Side chain swaps in an antibody against peroxiredoxin

The target is a peroxiredoxin from Pseudomonadota: MPTKLVVLLANTDPDRPIEVGAPLFQAAVAASMDCEVDVVLTGAPGILMKKGVAEALVLKADSGKTAYDFIKMAKKAGARFLLCAATADLHGLGPDDLIPECDGLAAVTEYVADLMDDNCRVLTF

The starting antibody Fv has a heavy chain (HC) and a light chain (LC), each numbered sequentially: VH: QVQLQESGPGLVKPSQTLSLTCSFSGFDPTKDSLDIGWIRQPSGKGLEWLAHISDDDDTYYNPSLKSRLTISKDTSKNQVSLKITSVTAADTAVYFCAHLFKPAPAFYYWGQGTLVTVSS VL: DIQMTQSTSSLSASVGDRVTITCRASQSIGNGLNWYQQKPGKAVKLLIYYSYFLQSGVPSRFSGSGSGTDYTLTISSLQQEDFATYFCQQGKGKSLTFGQGTKLEIK

Predicted starting complex, target first:
């Protein structure tokens, strides 16, 4: 039985609340079910790892909950957040720019190996 | 800008406990991760990682020294402390604290270091 | 535990030279390799992290490359202020280990 879930944010528009909330919530749910969860951010959604970005994106107007609140929820449930190194380079992000919730840089070859592992499942957004 | 400064006793007798303190400033604890590590360098020698403590208070120790090391954090004072028990002449070194960039991981801001000599 | 080896302990060069310093890991560490500069009486300075990212404030004549087990730090045109000791460090394992250092001296 698969014991790892990769939640890949590759095509998610970081400015659209509808597209950001669902993957973060699903990562939190999977992590709460004792699944090993990596949230991998590449392309445009990688900017969510920059200080200030997720906290400015309101996901629920009635409560004021932001994308950063959802990131913290997923982290508390046990998810890891990995930023693609090429994406960090593209967005010009260095050590002082990243939120504390960013757990690692990752190369494409590293998470592609997970995607080819029979013990791993992938949700792509 | 992040600044780090080590303080220590300068001279310690063999078999005693060495206590070091890293004071840091220029951090916003509401926005910045506070991962601090300790590295030492004996005269004319290389760098040796000793320990680090993460923002969530997890502790990590060099396995060859783990039984003698204790790292702790006092966030109210902006300080991280390291204790090394049962010191010998081999513990004579310059001791550095440094800010860890967890995603690498890499030590991207270092203090100037403090010399500790273990001598009778 | 992952051992880091810098096979050259001392290297002599002249201002304007291209200099290459090497580092080898005992097992694959991917891009988890960092480079540091140390001058006498000065704080240690991060130059390169994650094999190839240049730290803020580091001159562009410094570059890093390599992956797997073999890594290089290159200084494209050596300057007077670049005479120092250079250390590599891996962070993939739970232990953080440094190479023994390469001292770059004036010829």
């Amino acid at each position: 039985m698969p014991t790892k879930l990769v939640v890949l944010l590759a095509n998610t528009d970081p400015d659209r609340p509808i597209e950001v909330g669902a993957p973060l919530f699903q990562a939190a749910v999977a992590a709460s079910m004792d699944c090993e969860v990596d949230v991998v951010l590449t392309g445009a959604p990688g900017i969510l790892m920059k200080k200030g970005v997720a906290e400015a994106l309101v996901l629920k107007a009635d409560s004021g909950k932001t994308a950063y609140d959802f990131i913290k929820m997923a982290k508390k449930a046990g998810a890891r957040f990995l930023l693609c190194a090429a994406t960090a380079d593209l967005h010009g992000l260095g050590p002082d720019d990243l939120i504390p919730e960013c757990d690692g840089l990752a190369a494409v070859t590293e998470y592609v190996a997970d995607l080819m592992d029979d013990n791993c499942r992938v949700l792509t957004f | 800008q992040v600044q780090l400064q080590e303080s220590g006793p300068g001279l310690v007798k063999p078999s005693q406990t060495l206590s070091l303190t890293c004071s840091f400033s220029g951090f916003d604890p509401t926005k910045d991760s506070l991962d601090i590590g300790w590295i030492r360098q004996p005269s004319g020698k290389g760098l040796e990682w000793l320990a680090h403590i993460s923002d969530d208070d997890d502790t990590y120790y060099n396995p060859s020294l783990k039984s003698r090391l204790t790292i702790s954090k006092d966030t109210s004072k902006n300080q991280v402390s390291l204790k090394i028990t049962s010191v010998t002449a081999a513990d004579t070194a310059v001791y550095f604290c440094a800010h860890l960039f967890k995603p690498a991981p890499a030590f991207y801001y270092w203090g100037q270091g403090t010399l500790v000599t273990v001598s009778s | 535990d992952i051992q880091m080896t810098q096979s050259t302990s001392s290297l002599s060069a002249s201002v304007g030279d291209r200099v290459t310093i090497t580092c080898r890991a005992s097992q694959s560490i991917g891009n988890g390799l960092n480079w540091y500069q140390q001058k006498p009486g000065k704080a240690v300075k991060l130059l390169i992290y994650y094999s190839y990212f240049l730290q803020s404030g580091v001159p562009s004549r410094f570059s890093g490359s390599g992956s797997g087990t073999d890594y290089t730090l290159t200084i494209s045109s050596l300057q007077q202020e670049d005479f120092a000791t250079y250390f590599c460090q891996q962070g993939k394992g739970k232990s953080l280990t440094f190479g023994q250092g390469t001292k770059l001296e004036i010829k």

The structures and binding effects described here may be plausible, but all are computed rather than measured.

What does HC P103A do? This CDR-H3 proline rests against target C102, D103 and G104, and its backbone hydrogen bonds to that of target L105. Computed binding goes up, and the variant becomes the running best. Alanine keeps only the G104 contact and the hydrogen bond, so added packing is not the explanation. Removing the ring may let the two backbones pair more comfortably.

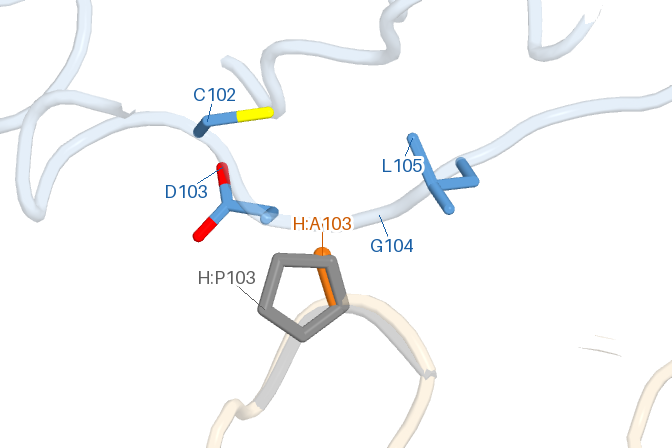
HC P103A, with the old side chain in gray, the new one in orange and target C102, D103, G104 and L105 in blue. Throughout, dashed lines are the polar contacts of just the one model drawn; a bond that most other predictions lack is treated as absent in the text.

How does LC N31E fare, replacing a CDR-L1 asparagine that just grazes target A107? Computed binding goes down, so asparagine stays. Glutamate lies more fully against A107, but a small nonpolar neighbor probably offers little to offset the cost of bringing a charge there.

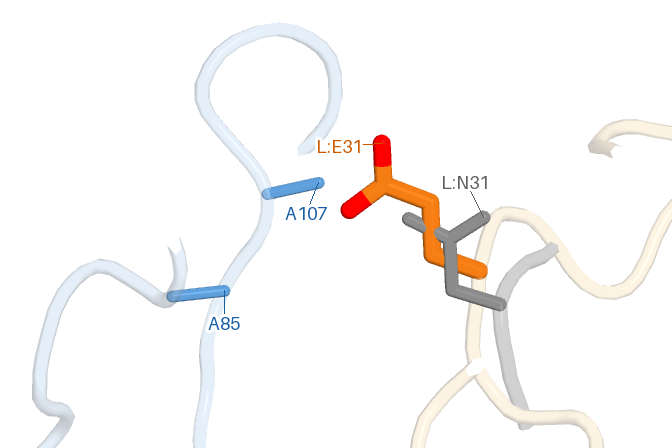
LC N31E beside target A85 and A107.

What happens with HC F101K, where a CDR-H3 phenylalanine sits against target P95 and L98? Computed binding drops sharply, and the model no longer places the antibody reliably. The likely cause is that a flexible, charged lysine suits this hydrophobic patch much less than a flat ring does.

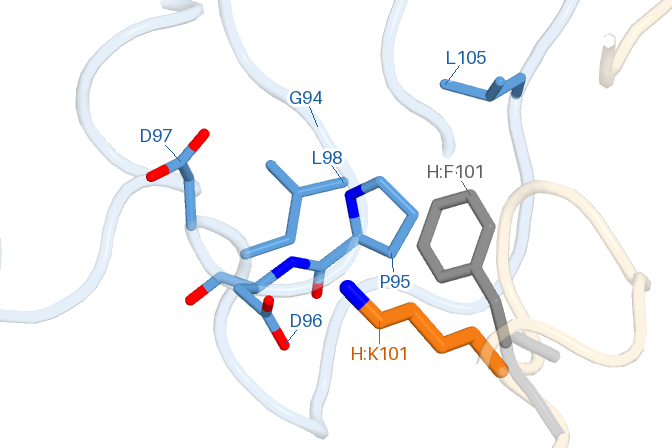
HC F101K laid onto the earlier design's pose, near target P95, L98 and L105.

And HC D32Y, at a CDR-H1 aspartate that forms a salt bridge with target K51? Here computed binding goes far down, leaving no dependable model of the complex. Tyrosine is bulky and neutral, so the lost charge pair, the added size or both could be responsible.

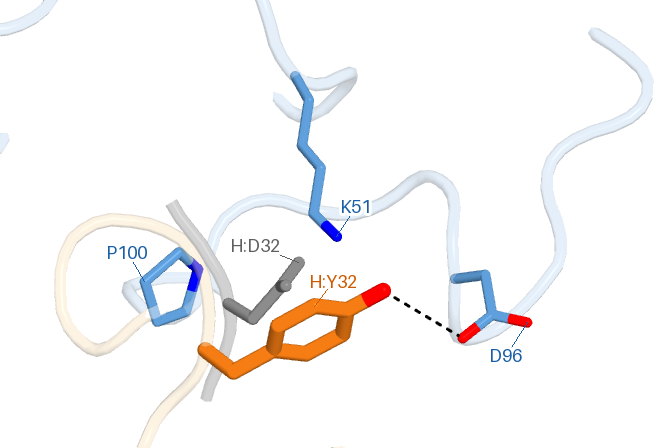
HC D32Y with target K51, D96 and P100.

What does HC F101W make of the phenylalanine's seat on target P95 and L98? It sends computed binding down, though less than lysine does. Tryptophan keeps P95 but trades L98 for target L105. Together, the two swaps suggest that this patch favors a hydrophobic ring of about phenylalanine's size.

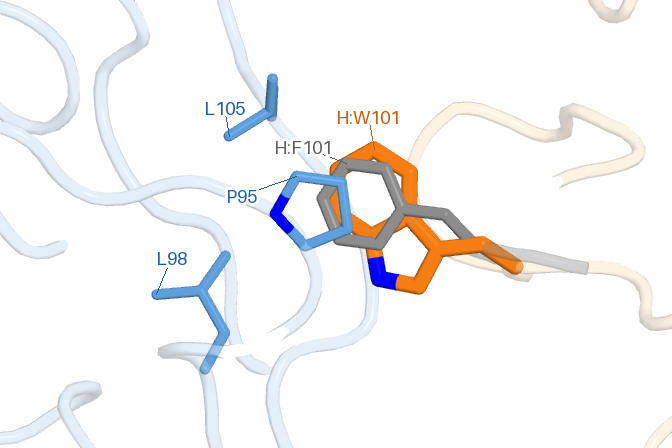
HC F101W among target P95, L98 and L105.

How about LC Y49F, at a framework tyrosine that leans on target P95? Computed binding falls, and the swap is dropped. The ring still meets P95 and also reaches target L105, so the contacts do not explain the loss. The hydroxyl may help by interacting with water or nearby antibody loops.

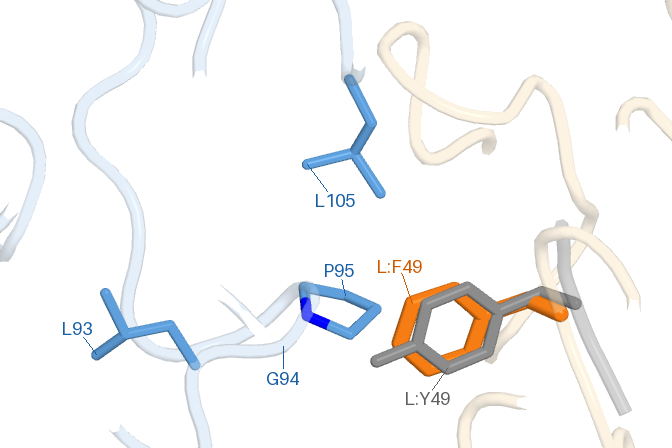
LC Y49F near target L93, G94, P95 and L105.

What if that same tyrosine on target P95 is changed by LC Y49I? The result is a large fall in computed binding, with the antibody's placement uncertain. Isoleucine lacks both the hydroxyl and the ring and fares worse than phenylalanine, which suggests that both parts of tyrosine contribute.

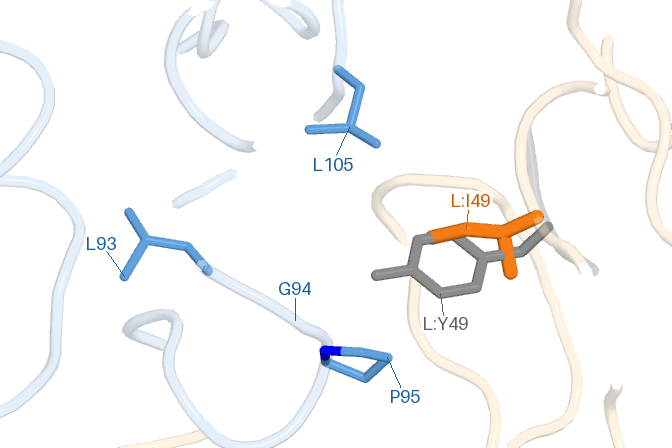
LC Y49I laid onto the earlier design's pose, with target L93, G94, P95 and L105.

Where does LC N31I lead, given the asparagine's faint contact with target A107? Computed binding goes down steeply, and no trustworthy pose emerges. So light a contact does not account for this. Perhaps a branched, nonpolar side chain disturbs the shape of CDR-L1.

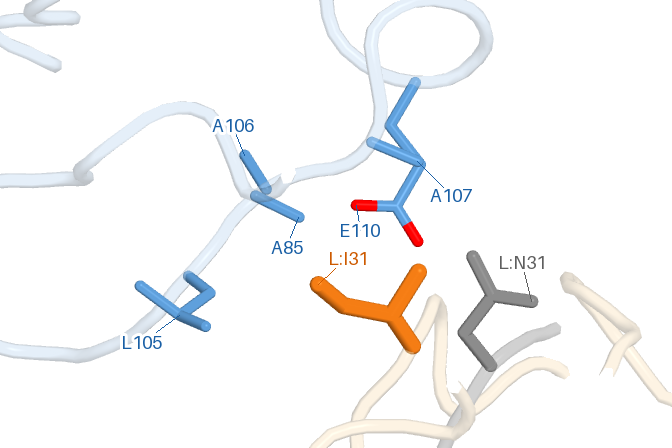
LC N31I with target A106, A107 and E110.

What is the effect of HC A103I, where alanine touches target G104 and pairs its backbone with target L105? Computed binding sinks far below the running best. The complex cannot be modelled with confidence, plausibly because a branched side chain needs more room than two closely paired backbones allow.

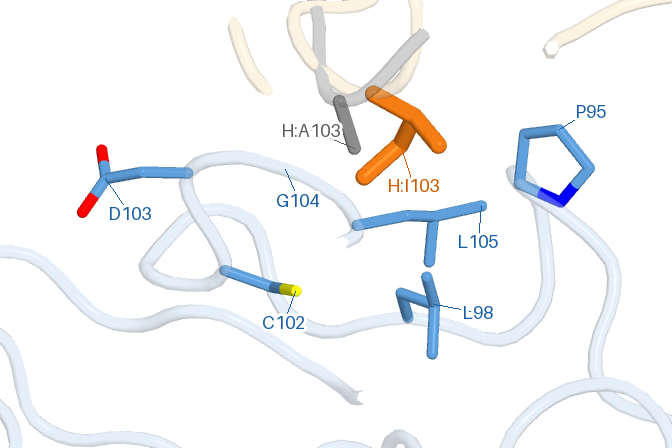
HC A103I near target L98, C102, G104 and L105.

And HC A103G, at the same alanine beside target G104 and L105? Again computed binding goes far down. The backbone hydrogen bond survives, and HC Y108 gains one to target D96, but the G104 contact disappears. Glycine probably also loosens the loop. Of the four residues compared here, alanine seems to strike the best balance between contact and crowding.

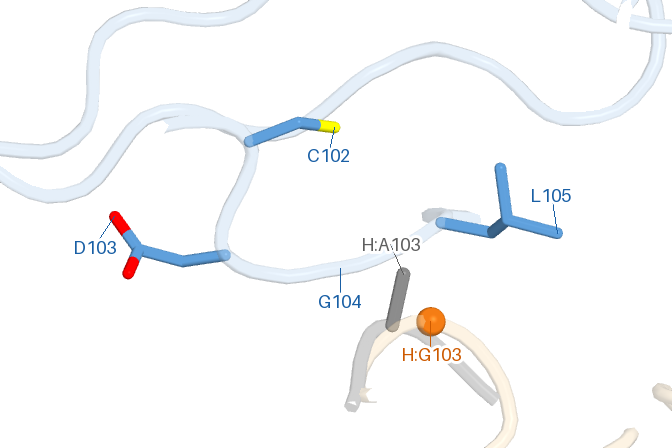
HC A103G alongside target C102, D103, G104 and L105.

What comes of LC Y52F, at a CDR-L2 tyrosine that only brushes target A85? Computed binding holds about level, and the running best keeps its tyrosine. Phenylalanine brushes A85 in the same way, so the hydroxyl appears to add little here.

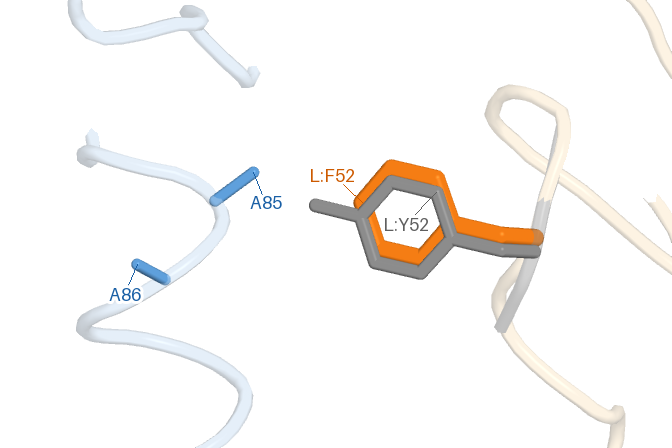
LC Y52F next to target A85 and A86.

How does HC Y108F play out, at a CDR-H3 tyrosine lying against target P95? Computed binding goes down by a wide margin, and the docking becomes uncertain. The P95 contact alone does not explain this, since the ring is retained. The hydroxyl may support the loop or a polar interaction with target D96, like the one seen in the HC A103G variant.

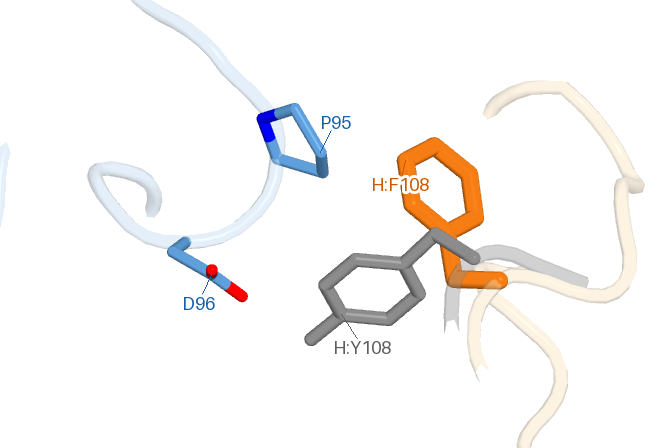
HC Y108F with target P95 and D96.

What about LC F53L, where a CDR-L2 phenylalanine covers target A85, A88 and D89? Computed binding goes up, and the swap joins HC P103A in the running best. Leucine touches only D89, while LC Y49 gains a contact with target L105. A smaller side chain against this helix may let the neighboring light chain surface settle closer.

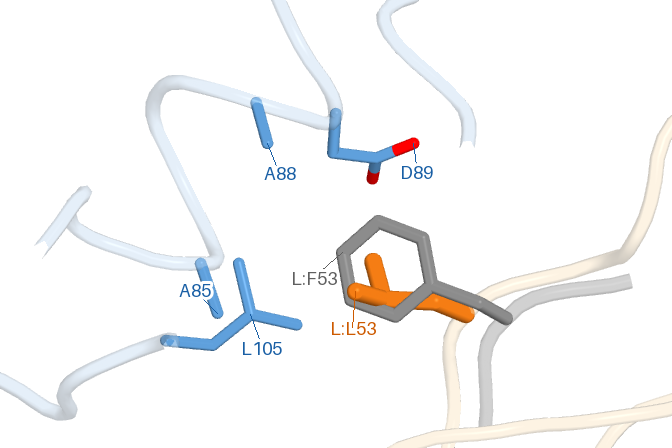
LC F53L with target A85, A88, D89 and L105.

How does LC N31E behave in this new background, where the asparagine still skims target A107? This time computed binding is about unchanged, and the swap is not kept. Glutamate now lies near the like charge of target E110, which may cancel any benefit. The contacts do not show why the earlier penalty is gone.

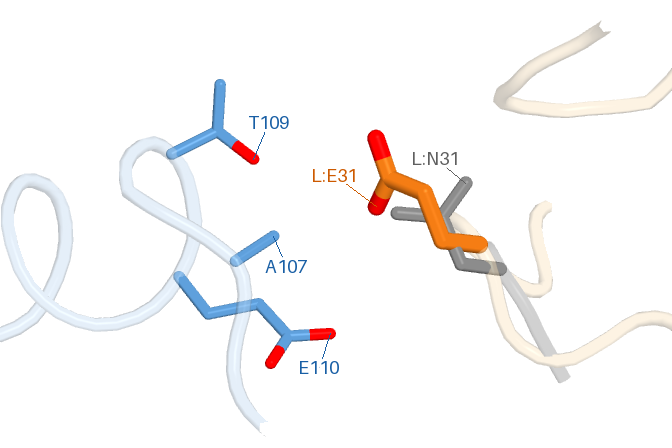
LC N31E near target A107, T109 and E110.

What does LC Y52A do, now that the tyrosine lightly touches target A85 and A86? Computed binding stays roughly where it is, and so does the running best. Alanine makes no lasting target contact, while LC Y50 gains a hydrogen bond to target E110. The ring looks dispensable, although that new bond could be masking a small loss.

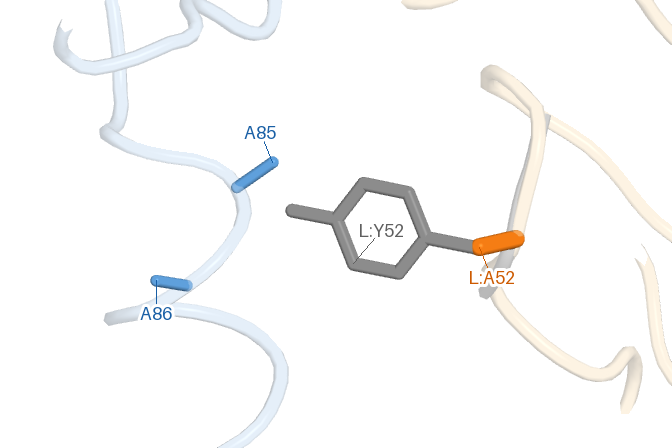
LC Y52A beside target A85 and A86.

What follows from LC G93S, at a CDR-L3 glycine with no persistent target contact? There is no clear shift in computed binding, so glycine remains. Serine does not engage the target either, presumably because the position is too far away.

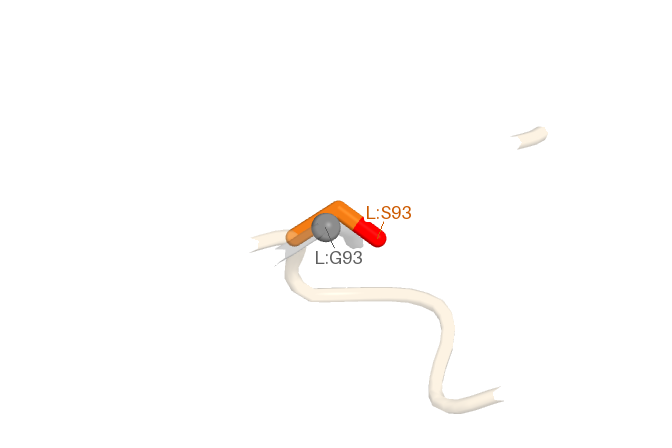
LC G93S, with no target residue close enough to be drawn.

How does LC Y50W compare, replacing a CDR-L2 tyrosine that lies across target A85, L105 and A106 and hydrogen bonds to the backbone of target A107? Computed binding is much the same, and the swap is not carried forward. Tryptophan covers the same residues and rests on A107 without the hydrogen bond, so extra surface may make up for the lost polar contact.

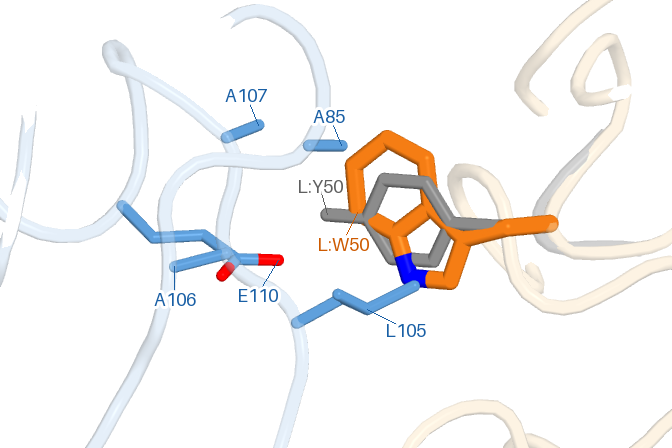
LC Y50W with target A85, L105, A106, A107 and E110.

The best design overall is HC P103A + LC F53L, with computed binding far above the start: VH: QVQLQESGPGLVKPSQTLSLTCSFSGFDPTKDSLDIGWIRQPSGKGLEWLAHISDDDDTYYNPSLKSRLTISKDTSKNQVSLKITSVTAADTAVYFCAHLFKAAPAFYYWGQGTLVTVSS VL: DIQMTQSTSSLSASVGDRVTITCRASQSIGNGLNWYQQKPGKAVKLLIYYSYLLQSGVPSRFSGSGSGTDYTLTISSLQQEDFATYFCQQGKGKSLTFGQGTKLEIK

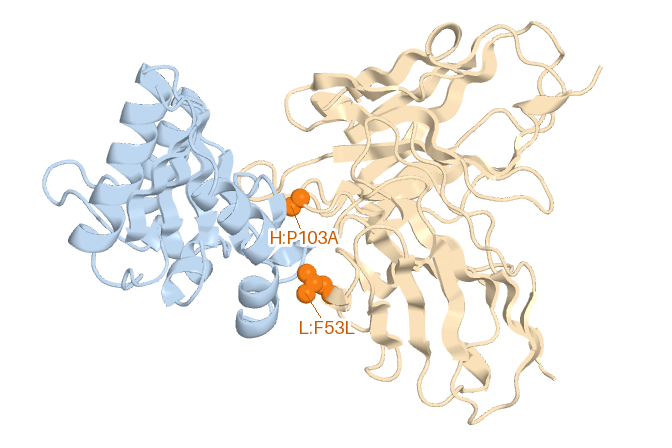
The final complex, with the target in pale blue, the antibody in pale orange and the side chains from HC P103A + LC F53L as orange spheres.

For this target, the predictions favor a binder that covers the hydrophobic patch of target P95, L98 and L105 with particular aromatics: phenylalanine at HC 101 and tyrosines, hydroxyls included, at HC 108 and LC 49. They favor alanine at HC 103, where the backbone pairs with target L105, aspartate at HC 32 opposite target K51, and leucine over phenylalanine at LC 53. Either tyrosine or tryptophan serves at LC 50. The model also pairs HC K31 with target E55, HC Y109 with target D96 and HC K102 with the backbone of target P100, though no swap tests these.

The predictions argue against lysine or a larger ring at HC 101, isoleucine or glycine at HC 103, and giving up the HC D32 salt bridge or either tyrosine on target P95. At LC 31, isoleucine is costly and glutamate is neutral at best, while the swaps at LC 52 and LC 93 matter little. Fit appears to count for more than bulk, since both gains in computed binding come from smaller side chains.